# A minibinder against a NUDIX hydrolase: design review

The target is a NUDIX hydrolase from an unclassified Oscillospiraceae bacterium, or possibly one domain of it: MRLLFDMDKKDYDPDGTKFFRPSVRGIIVRGGKLALVHSLKYDYYKFPGGGIDDGETHTATLVREVREETGLNVLPESVREYGYVYRAQKGKTEDIFVQENFYYFCGVSDVRSGTSLDGYEAEEQFTLEFAASRYAAEVNRTHDHGEKDGNERFAVMNERDTRVLEMLADELGL

The starting design is a minibinder of 69 residues: MYKLTAFIRDQKTGDLTIEVKELTEEELLEISGLSKANLRAREAAGRQIARSYELEPGIRALALINPIN

Predicted complex (target, then binder):
Amino acid sequence: MRLLFDMDKKDYDPDGTKFFRPSVRGIIVRGGKLALVHSLKYDYYKFPGGGIDDGETHTATLVREVREETGLNVLPESVREYGYVYRAQKGKTEDIFVQENFYYFCGVSDVRSGTSLDGYEAEEQFTLEFAASRYAAEVNRTHDHGEKDGNERFAVMNERDTRVLEMLADELGL
Amino acid sequence: MYKLTAFIRDQKTGDLTIEVKELTEEELLEISGLSKANLRAREAAGRQIARSYELEPGIRALALINPIN
């Protein structure tokens, strides 16, 4: 799987012990637009996806997380590698926090299920929206994200997905 | 051997199709224009081949090429 880009802060001792928390993200194209999650409360877009549970495959994680956040049902046989983003920084308790985000193109069935949003996702009103990749990236870079704009964790996540949105727009005209 | 996965988007219809094809190293060097030394350097650095281009007017393609082990 190709490296899309590197978000290594290099603020840690390189000989330190690494802690890994990988995640997967779905790239879903329907009607020429991306299926994205829109936070209505803070006005930003993200790819549907999340952390890999212990013993879970990437495909199983995609099926679970995409359904939970959007209600869309990923077709496991349709999953194709796009690339990954490498993130590393000094951890709160570990020497090095490492997170790789793996992005996959996914087909979905025509049948839609209900969502299963957790507390913060429900509070932010995570909503499935089909959007042009370039437009979603513009929203992420230029709109007011409320209280999130002061949050370092959000800033990293927002930059990551925004750059992927821009890459997709450039490569495929999305 | 190498696997080429092509994502092909028709910008007029918005359709995305996926084509998968296997290539020999010789075929890869021929279509990519890479030297064998450049290919080895990319593999040693963990760099994979990705190319985006206009296949026909209004049709974008993204080709991802990975070694088959």

The site combines target strand residues V29, R80, E81, Y82 and F105 with the end of a helix, D170 to L172. Around them lie the target's loop residues M1, R2, G31, G32, G173 and L174. All structures and effects described here are predictions from a structural model, plausible but not verified by experiment.

The binder meets this surface with three strands and its second helix. Strand 1 supplies F7 and R9, and strand 2 sets L16 against target V29 and F105. Strand 3 supplies R60, L62 and L64, while helix 2 adds Q48, A50 and S52. Each design is made from the best one so far, called the parent, and compared with it. Residues belong to the binder unless marked as the target's.

## Strand 3 and helix 2, facing target Y82 and R2

Design 1 makes the edit L62Y in strand 3, where the leucine sits against target Y82, E171 and L172. The predicted outcome is a large loss of binding, and the starting design remains the parent. The variant has no reliable placement on the target, so the tyrosine's contacts are unknown. A plausible reading is that a rigid ring with a polar tip fits poorly in a space that accommodates leucine.

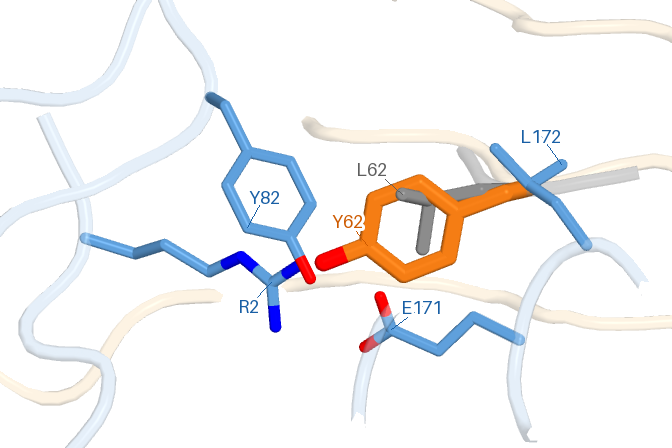
L62Y laid onto the parent's pose, with the old side chain in gray, the new one in orange, and target R2, Y82, E171 and L172 in blue. Each close-up shows one of several predicted models, with close polar atoms joined by dashes; the text goes by what most predictions agree on, which may be fewer bonds.

Design 2 combines Q48K/L62F/L64F. Q48 in helix 2 touches target M1 and R2 and hydrogen-bonds to the latter's backbone. Both leucines lie against target Y82, with L64 also reaching target R2. Given these edits, the variant is expected to fall far short of the parent. No dependable binding geometry emerges. Two added rings may crowd target Y82, and lysine may be repelled by target R2, but these effects cannot be separated.

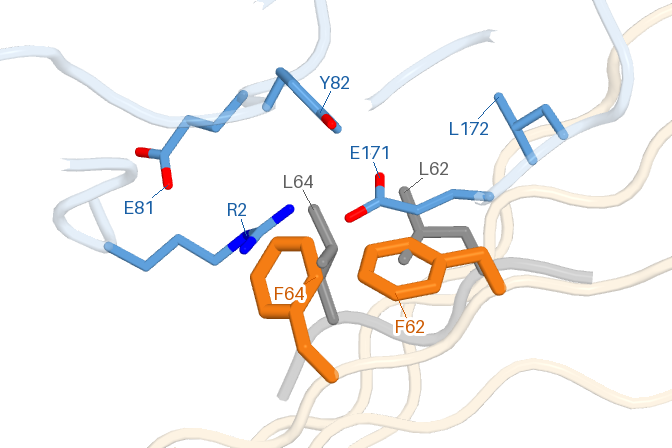
L62F and L64F, with target R2, E81, Y82, E171 and L172.

Design 3 is A50M/A61G. A50 in helix 2 rests against target R2, while A61 in strand 3 only grazes target E171 and L172. With these edits in place, the binder is predicted to underperform the parent by a wide margin, and its position on the target becomes uncertain. Methionine may need more room than is available, or glycine may loosen the strand that presents R60 and L62.

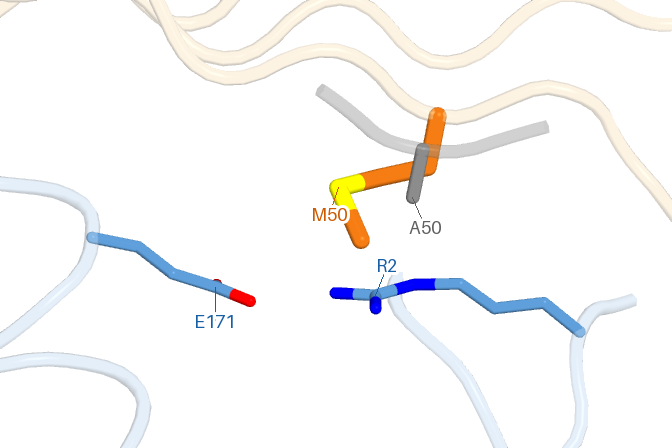
A50M, with target R2 and E171.

Design 4 changes consecutive strand 3 residues, R60F/A61L/L62Y. R60 hydrogen-bonds to the backbone of target E171 and leans on target L172, the same pair that A61 brushes and L62 contacts. The prediction classes this mutant as strongly affinity-reducing, with no convincing pose. Phenylalanine cannot make the arginine's hydrogen bond, but L62Y is already damaging alone, so little can be learned about the other two edits.

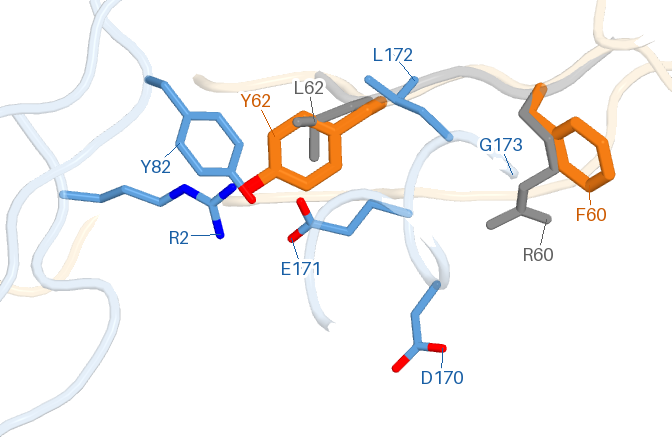
L62Y and R60F laid onto the parent's pose, with target R2, Y82 and D170 to G173.

## Strand 1 and the target's C-terminus

Design 5 makes the single edit R9M in strand 1. The arginine hydrogen-bonds to the backbone of target G32, L172 and G173, and lies along target L172 and L174. By prediction, the R9M variant should bind more tightly than the parent, and it becomes the new parent. Methionine gives up the hydrogen bonds but keeps contact with both leucines, and R60 now also leans on target E171. A nonpolar side chain probably covers these leucines without the cost of stripping water from a charged group, a cost the hydrogen bonds may not have repaid.

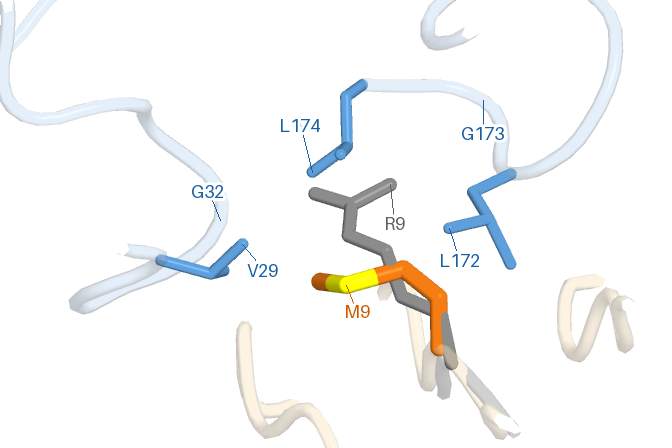
R9M, with target V29, G32, L172, G173 and L174.

## The binder's sheet, from target E171 to F105

Design 6 is I18A/R60E. I18 in strand 2 makes only glancing contact with target R80. R60 bonds to the backbone of target D170 and E171 and rests on target E171 and L172. Following these edits, the target is predicted to be bound far worse than by the parent, and the complex has no well-defined arrangement. The end of a helix exposes carbonyl oxygens, here beside acidic side chains, so glutamate is probably unwelcome. The loss of bulk at position 18 could also contribute.

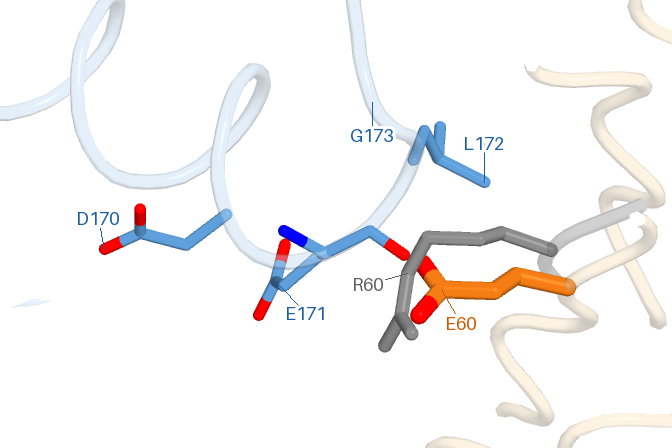
R60E laid onto the parent's pose, with target D170, E171, L172 and G173.

Design 7, A50E/L62F, replaces the alanine beside target R2 and the leucine among target Y82, E171 and L172. The computed outcome is a large loss of binding. Glutamate could in principle pair with target R2, but there is no trustworthy pose in which to check. An aromatic ring at position 62 again accompanies a loss, although A50E may share the responsibility.

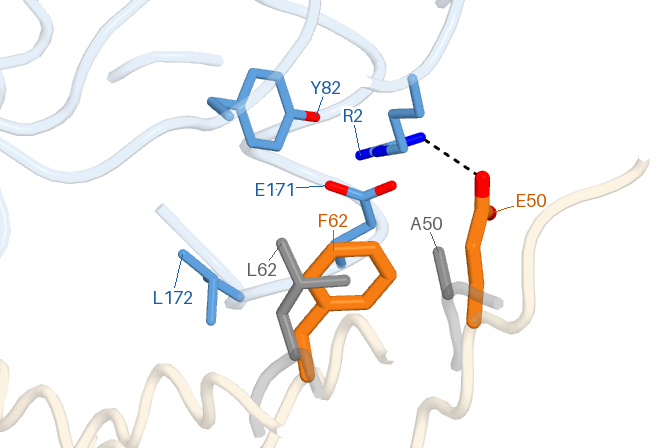
L62F and A50E, with target R2, Y82, E171 and L172.

Design 8 is F7M/Q48E/L62E. F7 in strand 1 spans target R80, F105 and L172, Q48 touches and hydrogen-bonds to target R2, and L62 meets target Y82, E171 and L172. Given these edits, the variant is expected to fall well below the parent, and it cannot be placed with confidence. Glutamate at 62 would put a charge in a largely nonpolar spot next to target E171. That is a likely penalty, though the other edits may add their own.

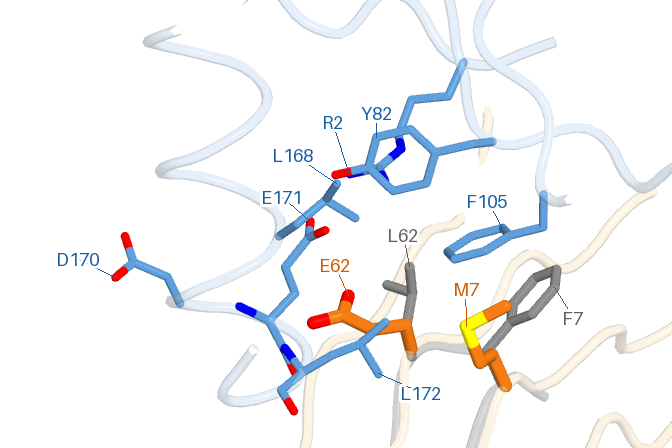
L62E and F7M laid onto the parent's pose, with target residues including Y82, F105, E171 and L172.

Design 9 makes the edit R60K, at the arginine that bonds to the backbone of target D170 and E171. With R60K in place, the binder roughly matches the parent in predicted binding, and the edit is not kept. Lysine retains the bond to target D170 and the contact with target L172 but lets go of target E171. In this parent, a long cationic side chain of either kind seems sufficient.

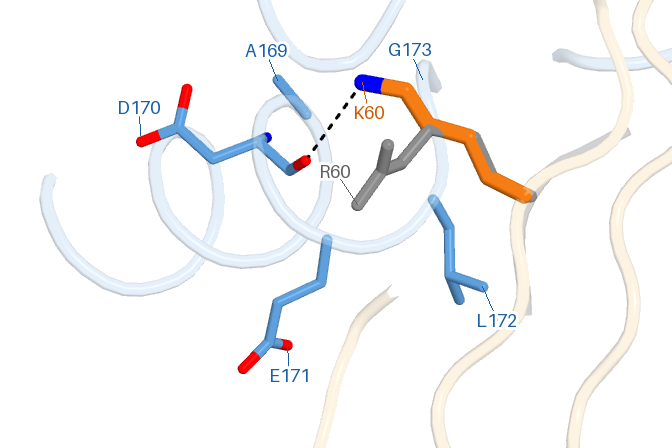
R60K, with target A169, D170, E171, L172 and G173.

Design 10 is F7I/G14S/L64K. F7 lies against target R80, F105 and L172, G14 in strand 2 shares a backbone-to-backbone hydrogen bond with target G32, and L64 rests on target Y82. This mutant is predicted to be sharply affinity-reducing, and no reliable interface remains to inspect. Isoleucine may cover less surface than the ring, serine may disfavor the glycine's backbone shape, and lysine brings positive charge near target R2. Any of these could be responsible.

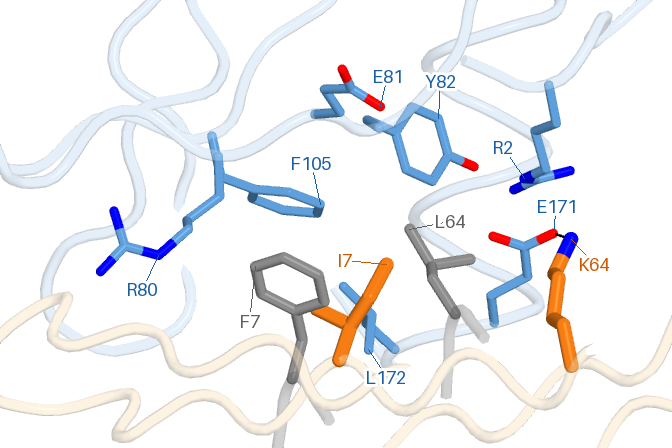
F7I and L64K, with target R2, R80, E81, Y82, F105, E171 and L172.

## The flanks of the interface

Design 11 is Q48W/E56R. Q48 touches target R2 and bonds to its backbone, while E56 lies in a loop with no persistent target contact. The variant should, by prediction, bind more tightly than the parent, and both edits are carried forward with R9M. Tryptophan lies against target R2 without the hydrogen bond, and R60 stops leaning on target E171. An indole can interact favorably with arginine, and E56R could improve long-range attraction to the acidic end of the target helix. Neither edit is tested alone, so neither can take the credit.

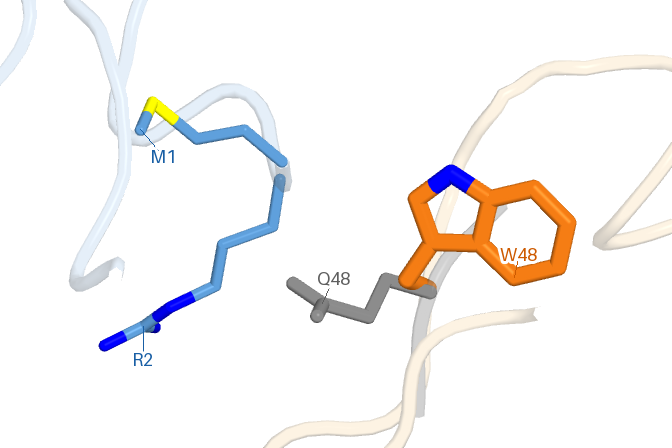
Q48W, with target M1 and R2.

Design 12 applies R60K to this parent, in which the arginine bonds to the backbone of target D170 and E171 and touches target L172. Following the edit, the target is expected to be bound about as well as before, so the parent stands. Lysine again holds target D170 and L172, suggesting that the bond to target E171 adds little.

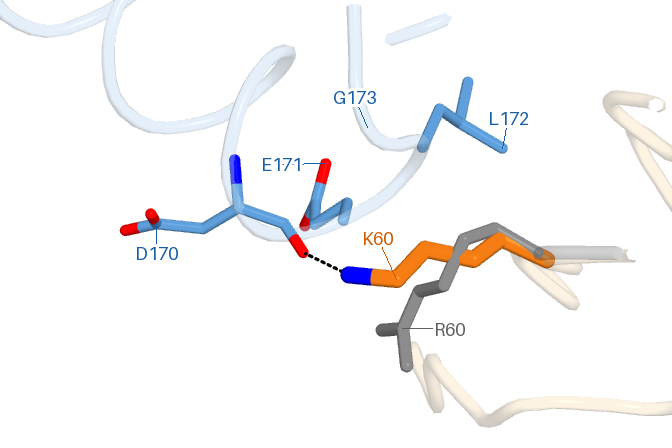
R60K, with target D170, E171, L172 and G173.

Design 13 is K3E, at a strand 1 position that has no lasting contact with the target. The modelled outcome is no real change in binding, and the edit is not kept. Glutamate does not engage the target either, which probably explains why the charge reversal is tolerated.

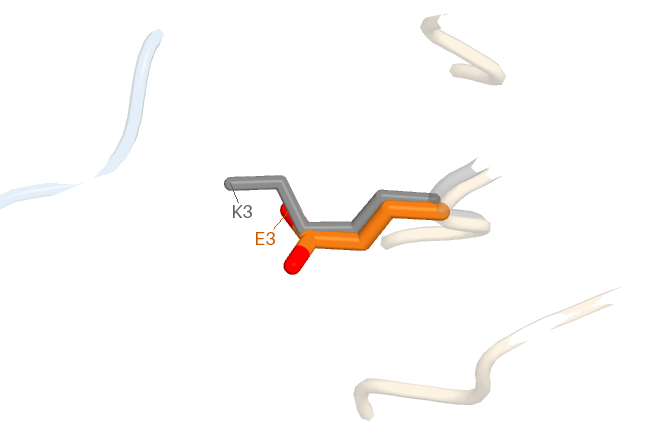
K3E, with no target residue near enough to be drawn.

Design 14 makes the edit L64A in strand 3, where the leucine touches target R2 and Y82. Given L64A, the variant is expected to fall short of the parent, which is retained. Alanine makes no steady contact, F7 loses target R80, and W48 loses target R2. Meanwhile I18 gains contact with target F105, and N66 bonds to the backbone of target R2. These shifts apparently fail to replace the leucine's nonpolar cover over target Y82.

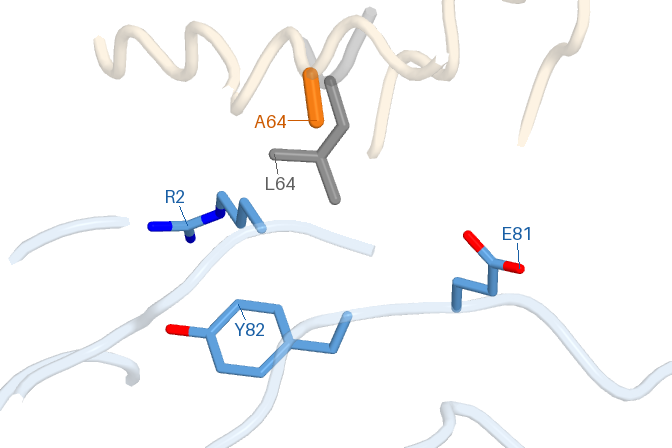
L64A, with target R2, E81 and Y82.

## Position 60 and the end of the target helix

Design 15 is T24S/L55K/R60K. Neither T24, in a loop, nor L55, in helix 2, holds a steady target contact, while R60 bonds to the backbone of target D170 and E171 and touches target L172. With these edits in place, the binder is predicted to outperform the parent, and all three are carried forward. K60 keeps the bond to target D170 and the contact with target L172. Helix 2 loses contacts, as W48 and A50 part from target R2 and S52 from target E171. The contacts do not explain the gain. Since R60K alone is neutral, T24S or L55K presumably contributes, perhaps in concert with it.

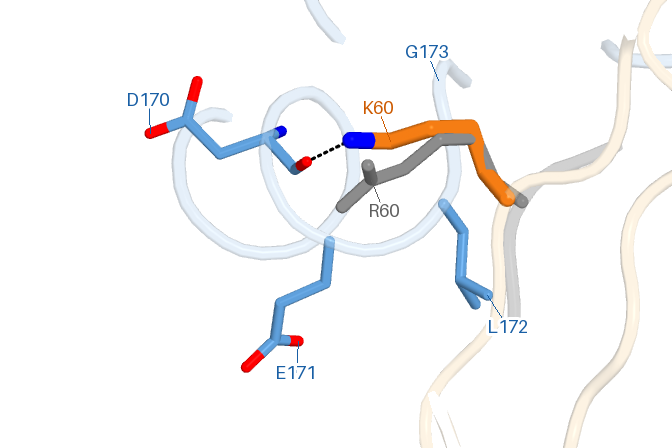
R60K, shown beside target D170, E171, L172 and G173.

Design 16 makes the edit K60R, at the lysine that bonds to target D170 and rests on target L172. The prediction classes this mutant as strongly affinity-reducing, and lysine stays. Yet arginine recovers the bond to target E171, A50 regains target R2, and S52 regains target E171, so a longer list of contacts is no guide here. Lysine is favored alongside S24 and K55, although the two residues are interchangeable in earlier parents. The preference seems to depend on the surrounding sequence, for reasons the contacts leave open.

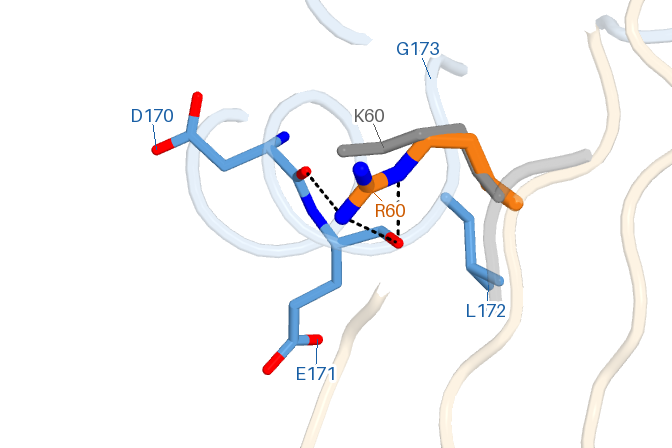
K60R, with target D170, E171, L172 and G173.

Design 17 is M9R/K60R/N66K. M9 lies against target L172 and L174, K60 holds target D170 and L172, and N66 in strand 3 only skims target M1, R2 and E81. As modelled, the variant should bind far less tightly than the parent. Both arginines recover their backbone hydrogen bonds, K66 forms a salt bridge with target E81, and A50 and S52 touch the target again. However, G14 loses its bond to target G32, and I18 leaves target R80. Arginine is disfavored at position 9 in design 5 and at position 60 in design 16, which could account for the loss and leaves the value of the salt bridge unknown.

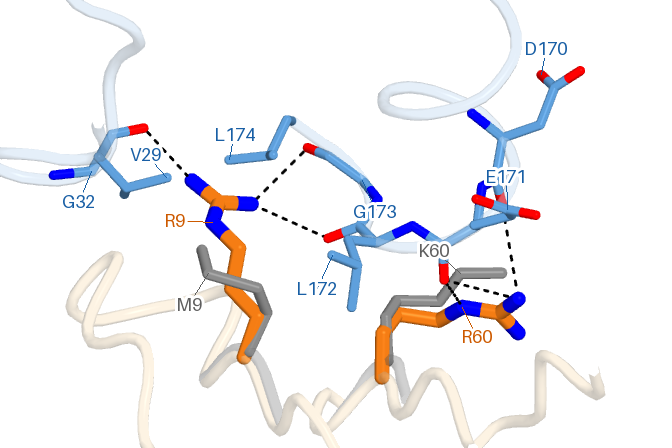
M9R and K60R, with target V29, G32 and D170 to L174.

## The interface as a whole

The best design overall is design 15, which carries R9M/T24S/Q48W/L55K/E56R/R60K. It is predicted to bind far better than the starting design, and its interface is modelled with confidence.

Its sequence is: MYKLTAFIMDQKTGDLTIEVKELSEEELLEISGLSKANLRAREAAGRWIARSYEKRPGIKALALINPIN

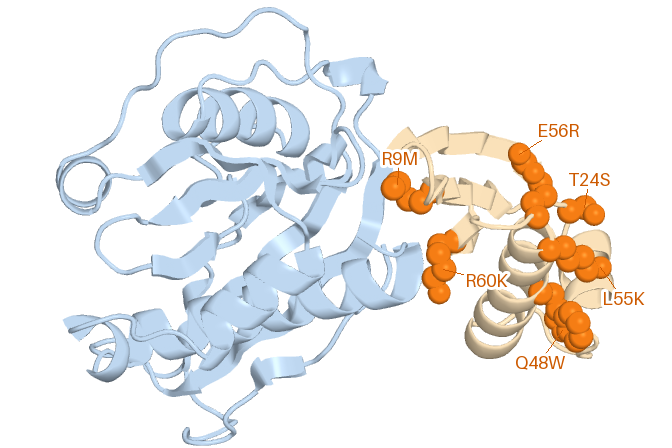
The whole final complex, with the target in pale blue, the binder in pale orange, and side chains that differ from the start as orange spheres.

The predictions favor a nonpolar sheet face over target Y82, F105 and L172. F7 spans target R80, F105 and L172, L16 covers target V29 and F105, and I18 meets target R80, though none of the three is tested alone. L62 and L64 both lie on target Y82, and every design that replaces either leucine fares worse. At position 9, methionine against target L172 and L174 is preferred to arginine.

The hydrogen bonds around this patch go to the target's backbone: Q11 to target L172, G14 to target G32, and K60 to target D170. Position 60 appears to suit a cationic donor, specifically lysine in the final sequence. Helix 2 need not keep its contacts with the target, and position 3 tolerates a charge reversal.

The predictions argue directly against tyrosine at 62 and alanine at 64. With less certainty, because the edits come in combinations, they also argue against phenylalanine or a charge at either position, larger residues at 50, glutamate at 60, and removing the ring at 7. Overall, they favor keeping the close nonpolar fit over adding hydrogen bonds at its edge.